# A nanobody against a Chlamydiota FeS cluster biogenesis domain

The nanobody covered a surface made of a helix, several strands and a loop on an FeS cluster biogenesis domain-containing protein from Chlamydiota. Hydrophobic side chains lay between the helix and strands, with charged groups around them.

Target sequence: MSITARAAKKYLDILQEDGKPGWGIRFEERMAGCSGFEYVLDFSEKAEENDEVFVSNGIEIHVEKNMVPRLLGSEIDYVDGLQGAGFKISNPNVRSSCGCGSSHNY

Starting nanobody: DVQLQESGGGSVQAGGSLTLSCTASGLISSSYALGWYRQAPGKERELIATILTDRIPRYKDSVQGRFIITRDNTGDNTKSTVTLQMNRLKPEDTAVYYCNTWSLFRSRHTWGQGTRVTVSS

Predicted starting complex, target first:
């Protein structure tokens, strides 16, 4: 589990603006309608007992232990552009994605 | 849940101006982007302007210099107002205009119901 330097900087800026200094980021996978699964990021004040914690570029990444096998090796990046400002995840375990760009299959 | 309300649409002659407004409610953080799309009859919906919490606007070339997007995050992180000032309107700007928001954390978009703009020659 890793986060790029530019994504970490953007996340820290969001934490500061929202008054959440020192919070980690929750990384999880949820069911999606078109291809089965999508990635979800969220604020995470602290790790839960059932989390694994990964530290990258000064950010704690909190991942529920049962999701780690599917998500291991993922990288959180940030892109900024007219068509798609937002955090983007790359996962070496993914074999395909649907046309929406945020969904995938294993 | 994020809710969007657009207003300000209508009819105007070419060369005229209109201001569209959108109130986004249910925003709980600075991680939401806001934008305007439009859909002309028989065409696909196209993104024409976006603005993040840094208030730096981005525009599609076809509206650059004529349209101005602004964002007001007044006092309360549960609401934002975004406006689109449309100047020097042309008949080809005739479309239904949609306010749109998305979380930077998730790529799913929330859409308004749209407001119609008609520019007559």
């Amino acid at each position: 589990m890793s986060i790029t330097a530019r994504a970490a900087k953007k996340y820290l800026d969001i934490l500061q603006e929202d008054g959440k200094p020192g919070w980690g980021i929750r990384f999880e996978e949820r069911m999606a309608g078109c291809s089965g699964f999508e990635y979800v990021l969220d604020f995470s004040e602290k790790a839960e007992e059932n989390d694994e914690v990964f530290v990258s570029n000064g950010i704690e990444i909190h991942v529920e232990k049962n999701m780690v096998p599917r998500l291991l090796g993922s990288e959180i990046d940030y892109v900024d552009g007219l068509q798609g400002a937002g955090f983007k995840i790359s996962n070496p375990n993914v074999r395909s994605s649907c046309g929406c760009g945020s969904s995938h299959n294993y | 849940d994020v809710q969007l309300q657009e207003s300000g649409g209508g009819s105007v002659q070419a060369g005229g101006s209109l201001t569209l407004s959108c109130t986004a409610s249910g925003l709980i953080s600075s991680s939401y982007a806001l934008g305007w799309y439009r859909q002309a009859p028989g065409k696909e919906r196209e993104l024409i302007a976006t603005i993040l919490t840094d208030r730096i606007p981005r525009y599609k070339d076809s509206v650059q210099g004529r349209f101005i997007i602004t964002r007001d995050n007044t006092g309360d992180n549960t609401k934002s107002t975004v406006t689109l000032q449309m100047n020097r309107l042309k008949p080809e700007d005739t479309a239904v205009y949609y306010c749109n928001t998305w979380s930077l954390f998730r790529s799913r978009h929330t859409w308004g119901q749209g407001t119609r703009v008609t520019v007559s020659s």

All structures were computed, and each effect on binding was judged from a predicted model of the interface, never measured. Numbering runs sequentially along each chain, without an antibody scheme. Changed residues belong to the binder, and the residues they touch belong to the target. Each step was compared with the working design, the best so far, and was dropped unless stated otherwise.

## CDR3 and its flanking loops

Step 1 made S29N+S30K+L104V. In CDR1, Ser29 had touched Phe43, while Ser30 met Glu17 and hydrogen-bonded to Asp18. In CDR3, Leu104 had packed on Ala85, Gly86 and Phe87, pairing backbones with the last. Predicted binding afterward was much weaker. No reliable pose emerged, so the loss could not be traced to one change.

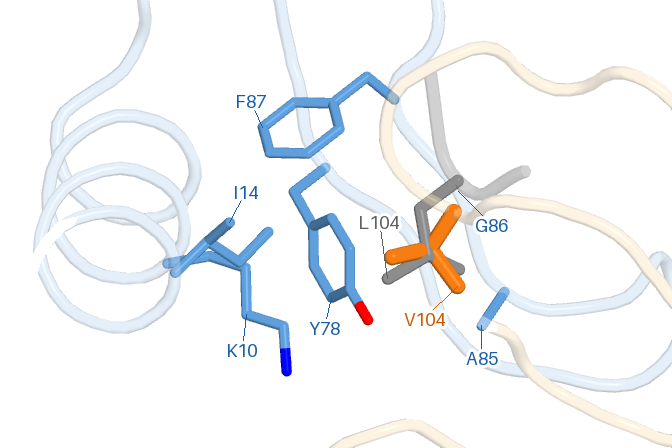
L104V near target Lys10, Ile14 and Phe87, with the old side chain gray, the new one orange and target residues blue. Dashes in these pictures mark polar contacts in a single prediction; the description keeps to bonds found in a majority of the models.

Step 2 made L104Y+F105L. Beside Leu104, Phe105 had filled a hydrophobic pocket of Tyr11, Ile14, Leu41, Phe43 and Phe87. The variant's predicted binding trailed that of the working design. Tyr104 reached Lys10, Ile14 and Tyr78 but lacked the backbone bond, Leu105 missed Ile14, and binder Arg106 left target Val40. The pair may have seated CDR3 less well in this background.

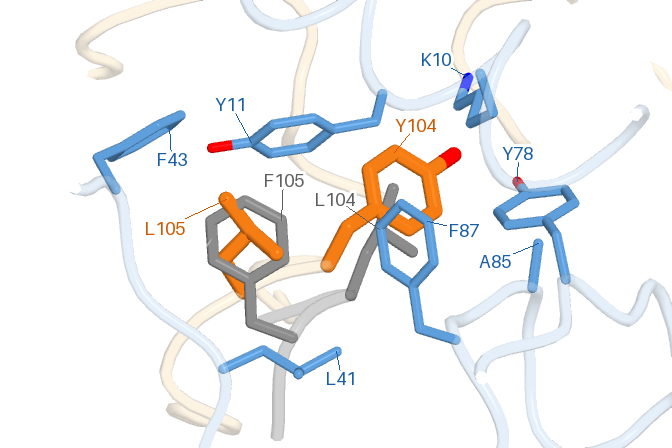
L104Y+F105L among target Lys10, Tyr11, Phe43 and Phe87.

Step 3 made L52Y+T53S+W102Y. In CDR2, Leu52 had packed on Ala85 and Thr53 had grazed Glu17; Trp102 in CDR3 had hydrogen-bonded to the Ala85 backbone. Modelled recognition was poorer than in the working design. Tyr52 took over that bond, while Ser53 and Tyr102 made no lasting contact. The pose shifted, and binder Ser30 traded its bonds to target Asp18 for one to Glu17, possibly a poor exchange.

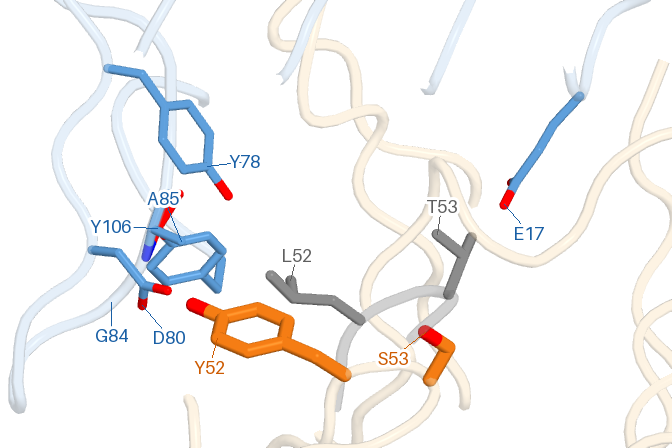
L52Y+T53S near target Glu17, Gly84 and Ala85.

Step 4 made R58Y+L104I+F105L. Arg58 in CDR2 had formed a salt bridge with Asp80 and touched Gly81 and Leu82; Leu104 had lain along Ala85 to Phe87, with Phe105 in the pocket. Computed binding afterward was weaker. Ile104 kept the backbone bond and took over Ile14 from position 105. Tyr58 packed on Asp80 without offering a charge, a plausible contributor to the loss.

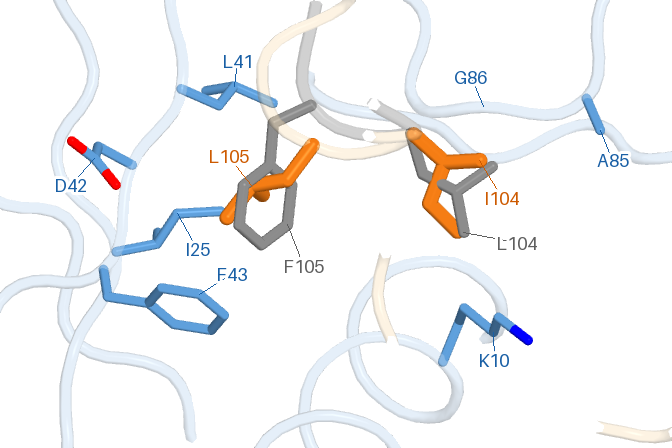
F105L+L104I near target Leu41, Phe43 and Gly86.

Step 5 made F105Y, adding a hydroxyl to the ring that contacted Tyr11, Leu41 and their pocket neighbors. Predicted binding fell far behind that of the working design. The model found no dependable pose. Burying a polar group among hydrophobic side chains was probably costly.

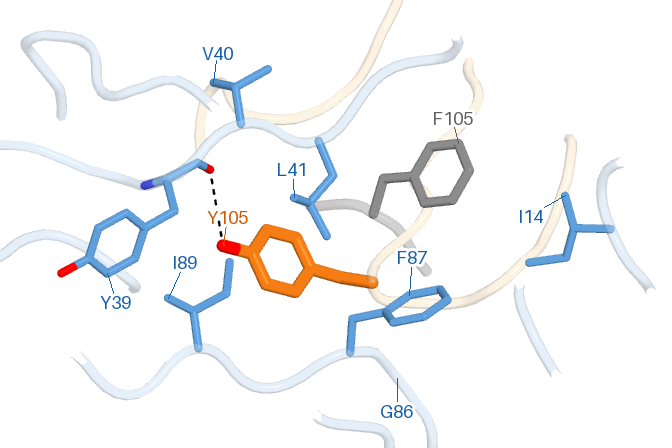
F105Y near target Ile14, Leu41 and Phe87.

Step 6 made L52Q+S107N+R108E. Leu52 had rested on Ala85; in CDR3, Ser107 had brushed Lys88 and Ser102, and Arg108 had brushed Glu38. Predicted recognition improved, and this became the working design. Gln52 hydrogen-bonded to Lys10 and Tyr78, while Asn107 and Glu108 had no stable partners. Binder Thr53 gained a bond to target Glu17, and binder Phe105 reached Asp42. An amide seemed suited to this polar edge, though the three changes were not separated.

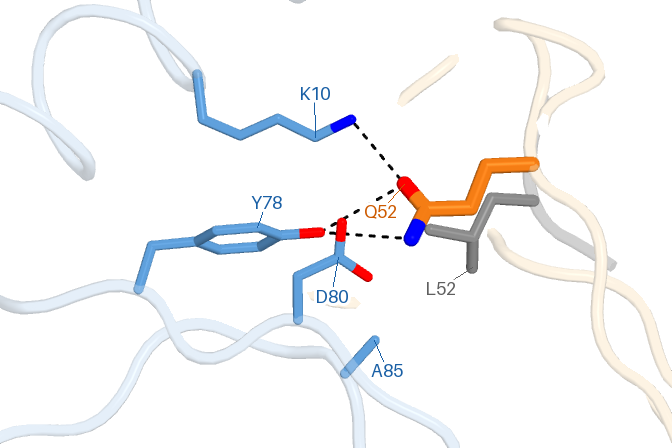
L52Q beside target Lys10, Tyr78, Asp80 and Ala85.

## Between the helix and the strands

Step 7 made Y59T+L104I. Tyr59 in CDR2 had only skimmed Leu82, and Leu104 had covered Ala85 to Phe87. Binding afterward was predicted to be weaker. Thr59 still skimmed Leu82, Ile104 exchanged Ala85 for Tyr78, and binder Thr53 lost its bond to target Glu17. Branching close to the backbone may have fitted position 104 poorly, but either change could have been responsible.

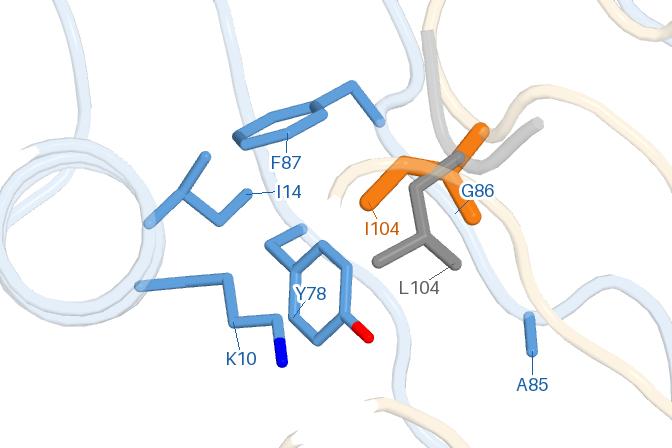
L104I near target Tyr78, Gly86 and Phe87.

Step 8 made S31R+F105I. Ser31 in CDR1 had touched Ile14, and Phe105 had spanned Tyr11, Leu41, Asp42, Phe43 and Phe87. Modelled binding trailed the working design badly. Arg31 formed a salt bridge with Asp18 and touched Phe43, but binder Ser30 lost its backbone bond to that aspartate. Ile105 missed Asp42 and Phe43. The new charge pair apparently could not offset these disruptions.

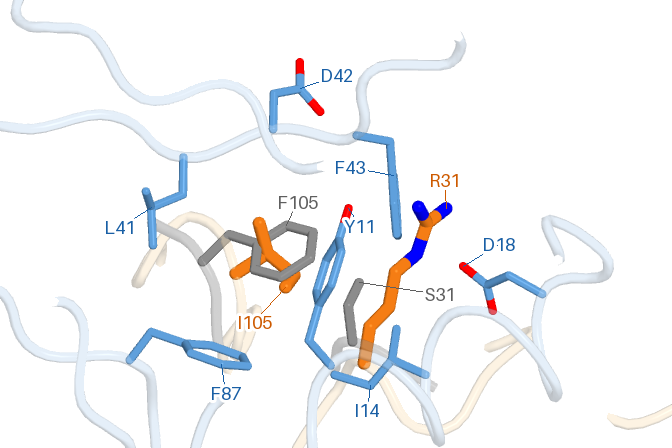
F105I+S31R with target Tyr11, Asp18, Leu41 and Phe43.

Step 9 made S103D+L104Y. Ser103 had lacked a steady partner, while Leu104 had packed on Ala85 to Phe87. Computed recognition was greatly improved, and the variant became the working design. Tyr104 spread over Lys10, Ile14, Tyr78 and Phe87, this time keeping the backbone bond. Binder Phe105 reached target Ile25, and binder Arg106 met Phe43 and moved away from the like charge of target Arg30. The broad ring probably helped bridge helix and strands, although Asp103, still without a partner, may have shaped the loop.

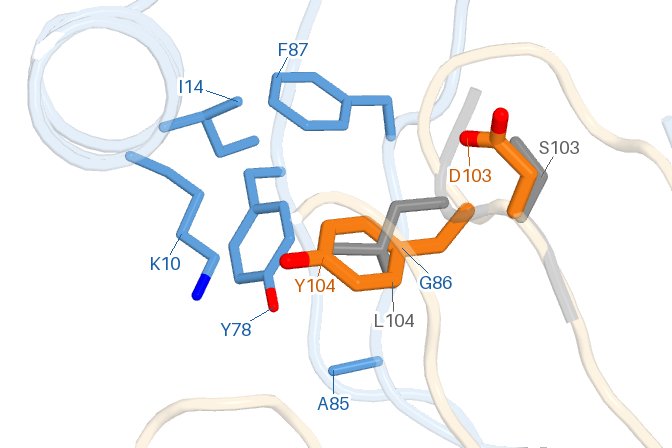
L104Y+S103D near target Lys10, Ile14, Tyr78 and Phe87.

Step 10 made S30G+F105V. Ser30 had hydrogen-bonded to Asp18, and Phe105 had reached as far as Ile25 in the pocket. Predicted binding afterward was far weaker. No trustworthy pose remained. Glycine lacks the hydroxyl and valine is short, so both sites may have suffered.

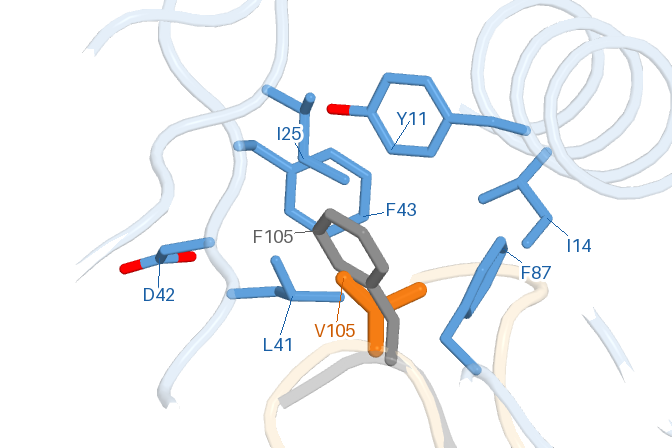
F105V among target Tyr11, Ile25, Leu41 and Phe87.

Step 11 made S29W+S31Y+F105W, where the serines had touched Phe43 and Ile14, respectively, and Phe105 had occupied the pocket. Expected binding lagged far behind the working design. Trp29 moved to Asp18, while Tyr31 and Trp105 kept the old partners. Binder Ser30 lost its backbone bond to target Asp18, and binder Thr53 its bond to Glu17, suggesting that the added bulk disturbed the fit along the helix.

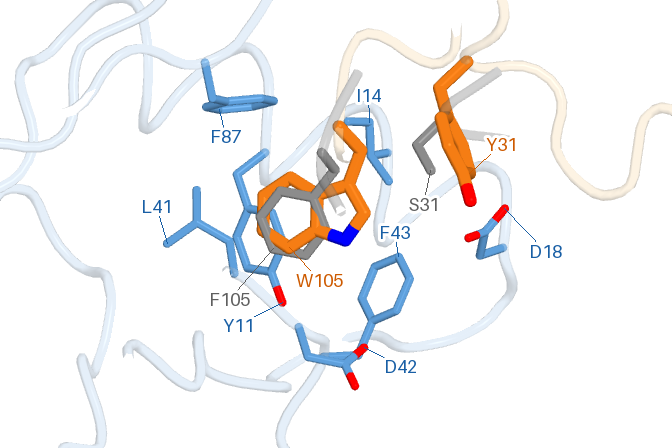
F105W+S31Y near target Ile14, Asp18, Phe43 and Phe87.

## The pocket and its acidic surroundings

Step 12 made S29Q+T53Y. Ser29 had packed on Phe43, and Thr53 had hydrogen-bonded to Glu17. Predicted recognition was much poorer than in the working design. Gln29 only grazed Asp18 and Phe43, and Tyr53 lay against Glu17 without bonding. The longer side chains probably overshot their partners.

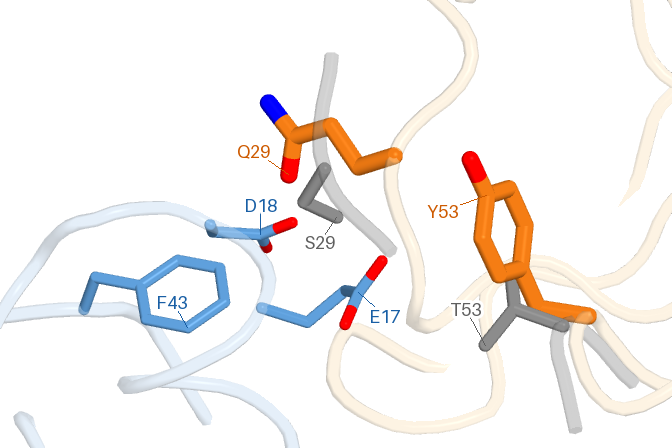
T53Y+S29Q beside target Glu17, Asp18 and Phe43.

Step 13 made R106G. This CDR3 arginine had packed on Asp42 and Phe43 and formed a salt bridge with the aspartate. Computed binding afterward was far weaker. The variant could not be placed with confidence. Glycine removed both charge and packing, and may also have loosened the loop.

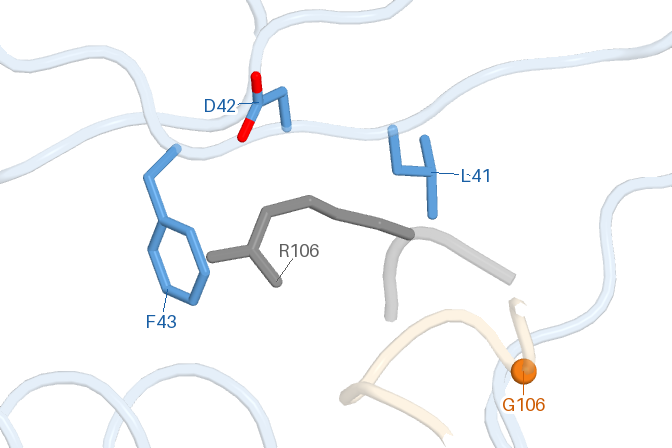
R106G laid onto the earlier design's pose, with target Leu41, Asp42 and Phe43.

Step 14 made F105A+N107I. Phe105 had contacted Tyr11, Ile25 and the rest of the pocket, whereas Asn107 had held no steady contact. Predicted binding fell well short of the working design. Again no pose was reliable. Alanine likely left the pocket largely empty, though a role for Ile107 could not be excluded.

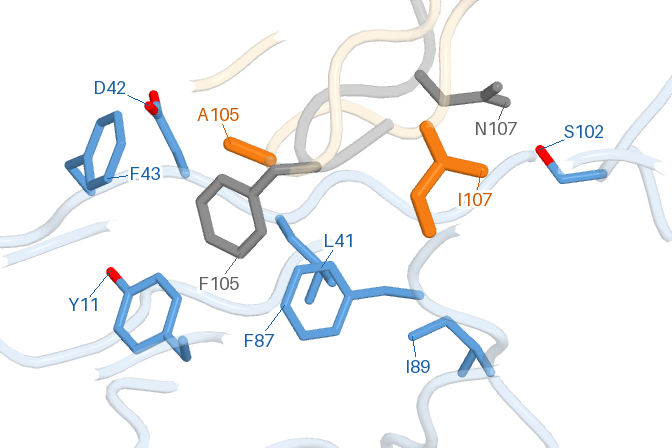
F105A+N107I near target Tyr11, Leu41, Phe87 and Ser102.

Step 15 made Y104F, removing the hydroxyl from the ring that lay on Lys10, Ile14, Tyr78 and Phe87. Modelled recognition was about equal to that of the working design, which kept its tyrosine. Phe104 retained those contacts and the backbone bond, and added Gly86. The ring therefore seemed to matter more than the hydroxyl.

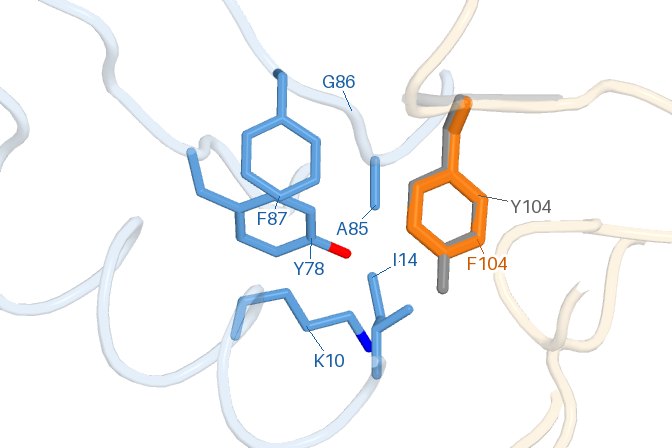
Y104F against target Lys10, Ile14, Tyr78 and Phe87.

Step 16 made R58Y alone, replacing the salt-bridge partner of Asp80. Binding afterward was predicted to be much weaker. Tyr58 hydrogen-bonded to Asp80 and touched Gly81, while binder Thr53 lost target Glu17 and binder Trp102 traded packing on Gly84 and Ala85 for a hydrogen bond. As step 4 had hinted, a neutral ring seemed a poor substitute for the positive charge.

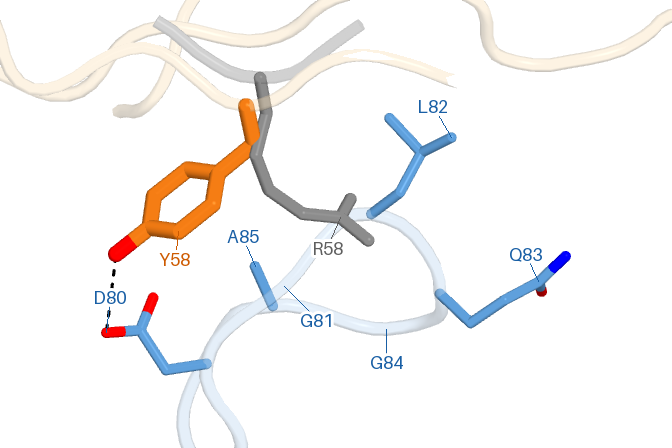
R58Y beside target Asp80, Gly81 and Leu82.

Step 17 made S30N. Ser30 had touched Glu17 and bonded to Asp18 through both side chain and backbone. The variant's computed binding trailed the working design by a wide margin. Asn30 preserved those interactions and added a bond to the Glu17 backbone, so the contacts did not explain the loss.

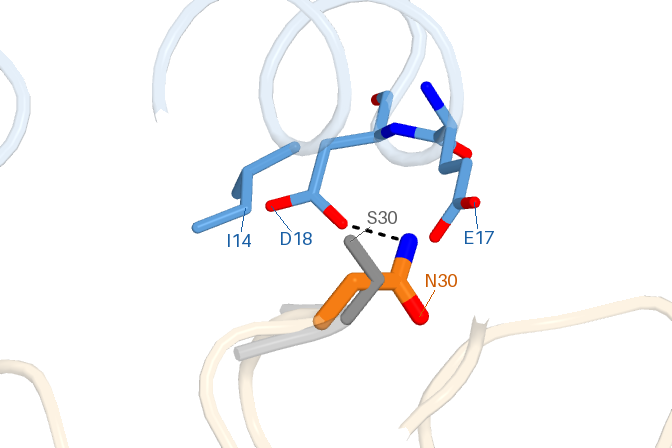
S30N near target Ile14, Glu17 and Asp18.

Step 18 made F105L alone. Phe105 had packed on Tyr11, Ile25, Leu41, Asp42, Phe43 and Phe87. Predicted recognition improved, and this became the working design. Leu105 kept all but Ile25; binder Trp102 gained target Gln83, and binder Tyr104 lost its backbone bond. Leucine may have filled the pocket more comfortably here, though the contacts showed no clear cause. Its losses in steps 2 and 4 had come with other changes and an earlier background.

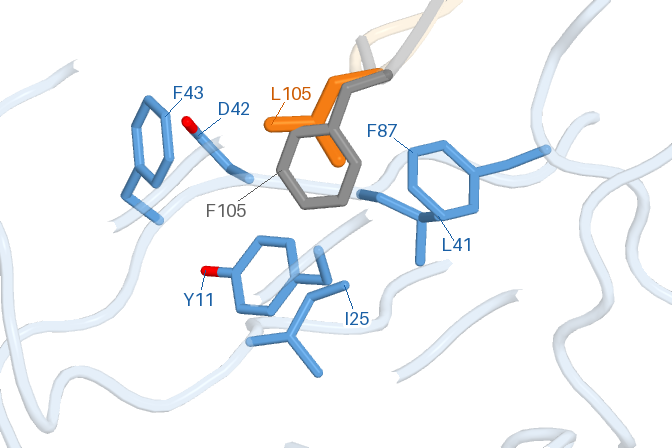
F105L among target Tyr11, Ile25, Leu41, Phe43 and Phe87.

Step 19 made T53I, replacing the threonine that hydrogen-bonded to Glu17. Modelled binding afterward was weaker. Ile53 merely packed on the glutamate, and binder Tyr104 lost target Ile14. A hydrocarbon side chain probably served the carboxylate less well than a hydroxyl had.

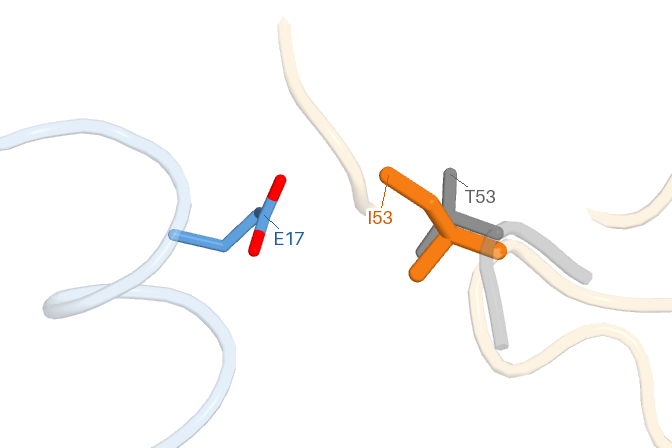
T53I beside target Glu17.

## The whole interface

The best design came from step 18 and carried L52Q+S103D+L104Y+F105L+S107N+R108E. Its interface was modelled with confidence, and its predicted binding far surpassed that of the start.

Final nanobody: DVQLQESGGGSVQAGGSLTLSCTASGLISSSYALGWYRQAPGKERELIATIQTDRIPRYKDSVQGRFIITRDNTGDNTKSTVTLQMNRLKPEDTAVYYCNTWDYLRNEHTWGQGTRVTVSS

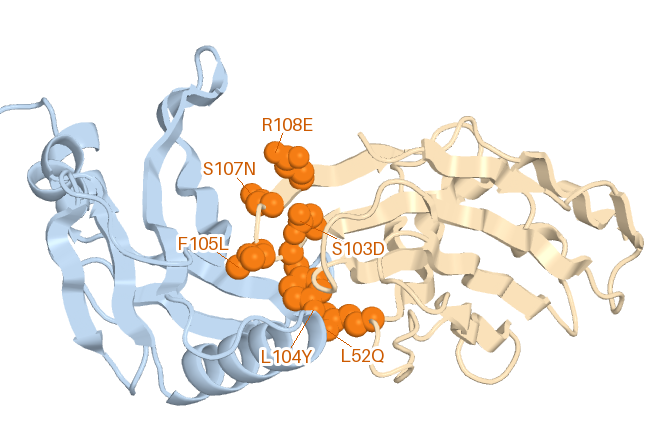
The final complex, with the target pale blue, the binder pale orange and side chains that differ from the start as orange spheres.

The predictions favored a hydrophobic center supplied by CDR3. In the later designs, binder position 104 suited an aromatic ring, tyrosine or phenylalanine, across target Lys10, Ile14, Tyr78 and Phe87. Position 105 suited leucine, or next phenylalanine, in the pocket of target Tyr11, Leu41, Phe43 and Phe87. Tyrosine there fared badly on its own; alanine, valine, isoleucine and tryptophan did so alongside other changes.

Around that center, the predictions favored matched polar partners: binder Arg58 and Arg106 for target Asp80 and Asp42, and the small hydroxyl side chains of binder Ser30 and Thr53 for target Asp18 and Glu17. Binder Gln52 bonded to target Lys10 and Tyr78, and binder Glu108 eventually paired with target Arg30, though neither was tested alone. The changes to avoid, by these predictions, were removing either arginine, enlarging the CDR1 serines and replacing Thr53 with a bulkier side chain.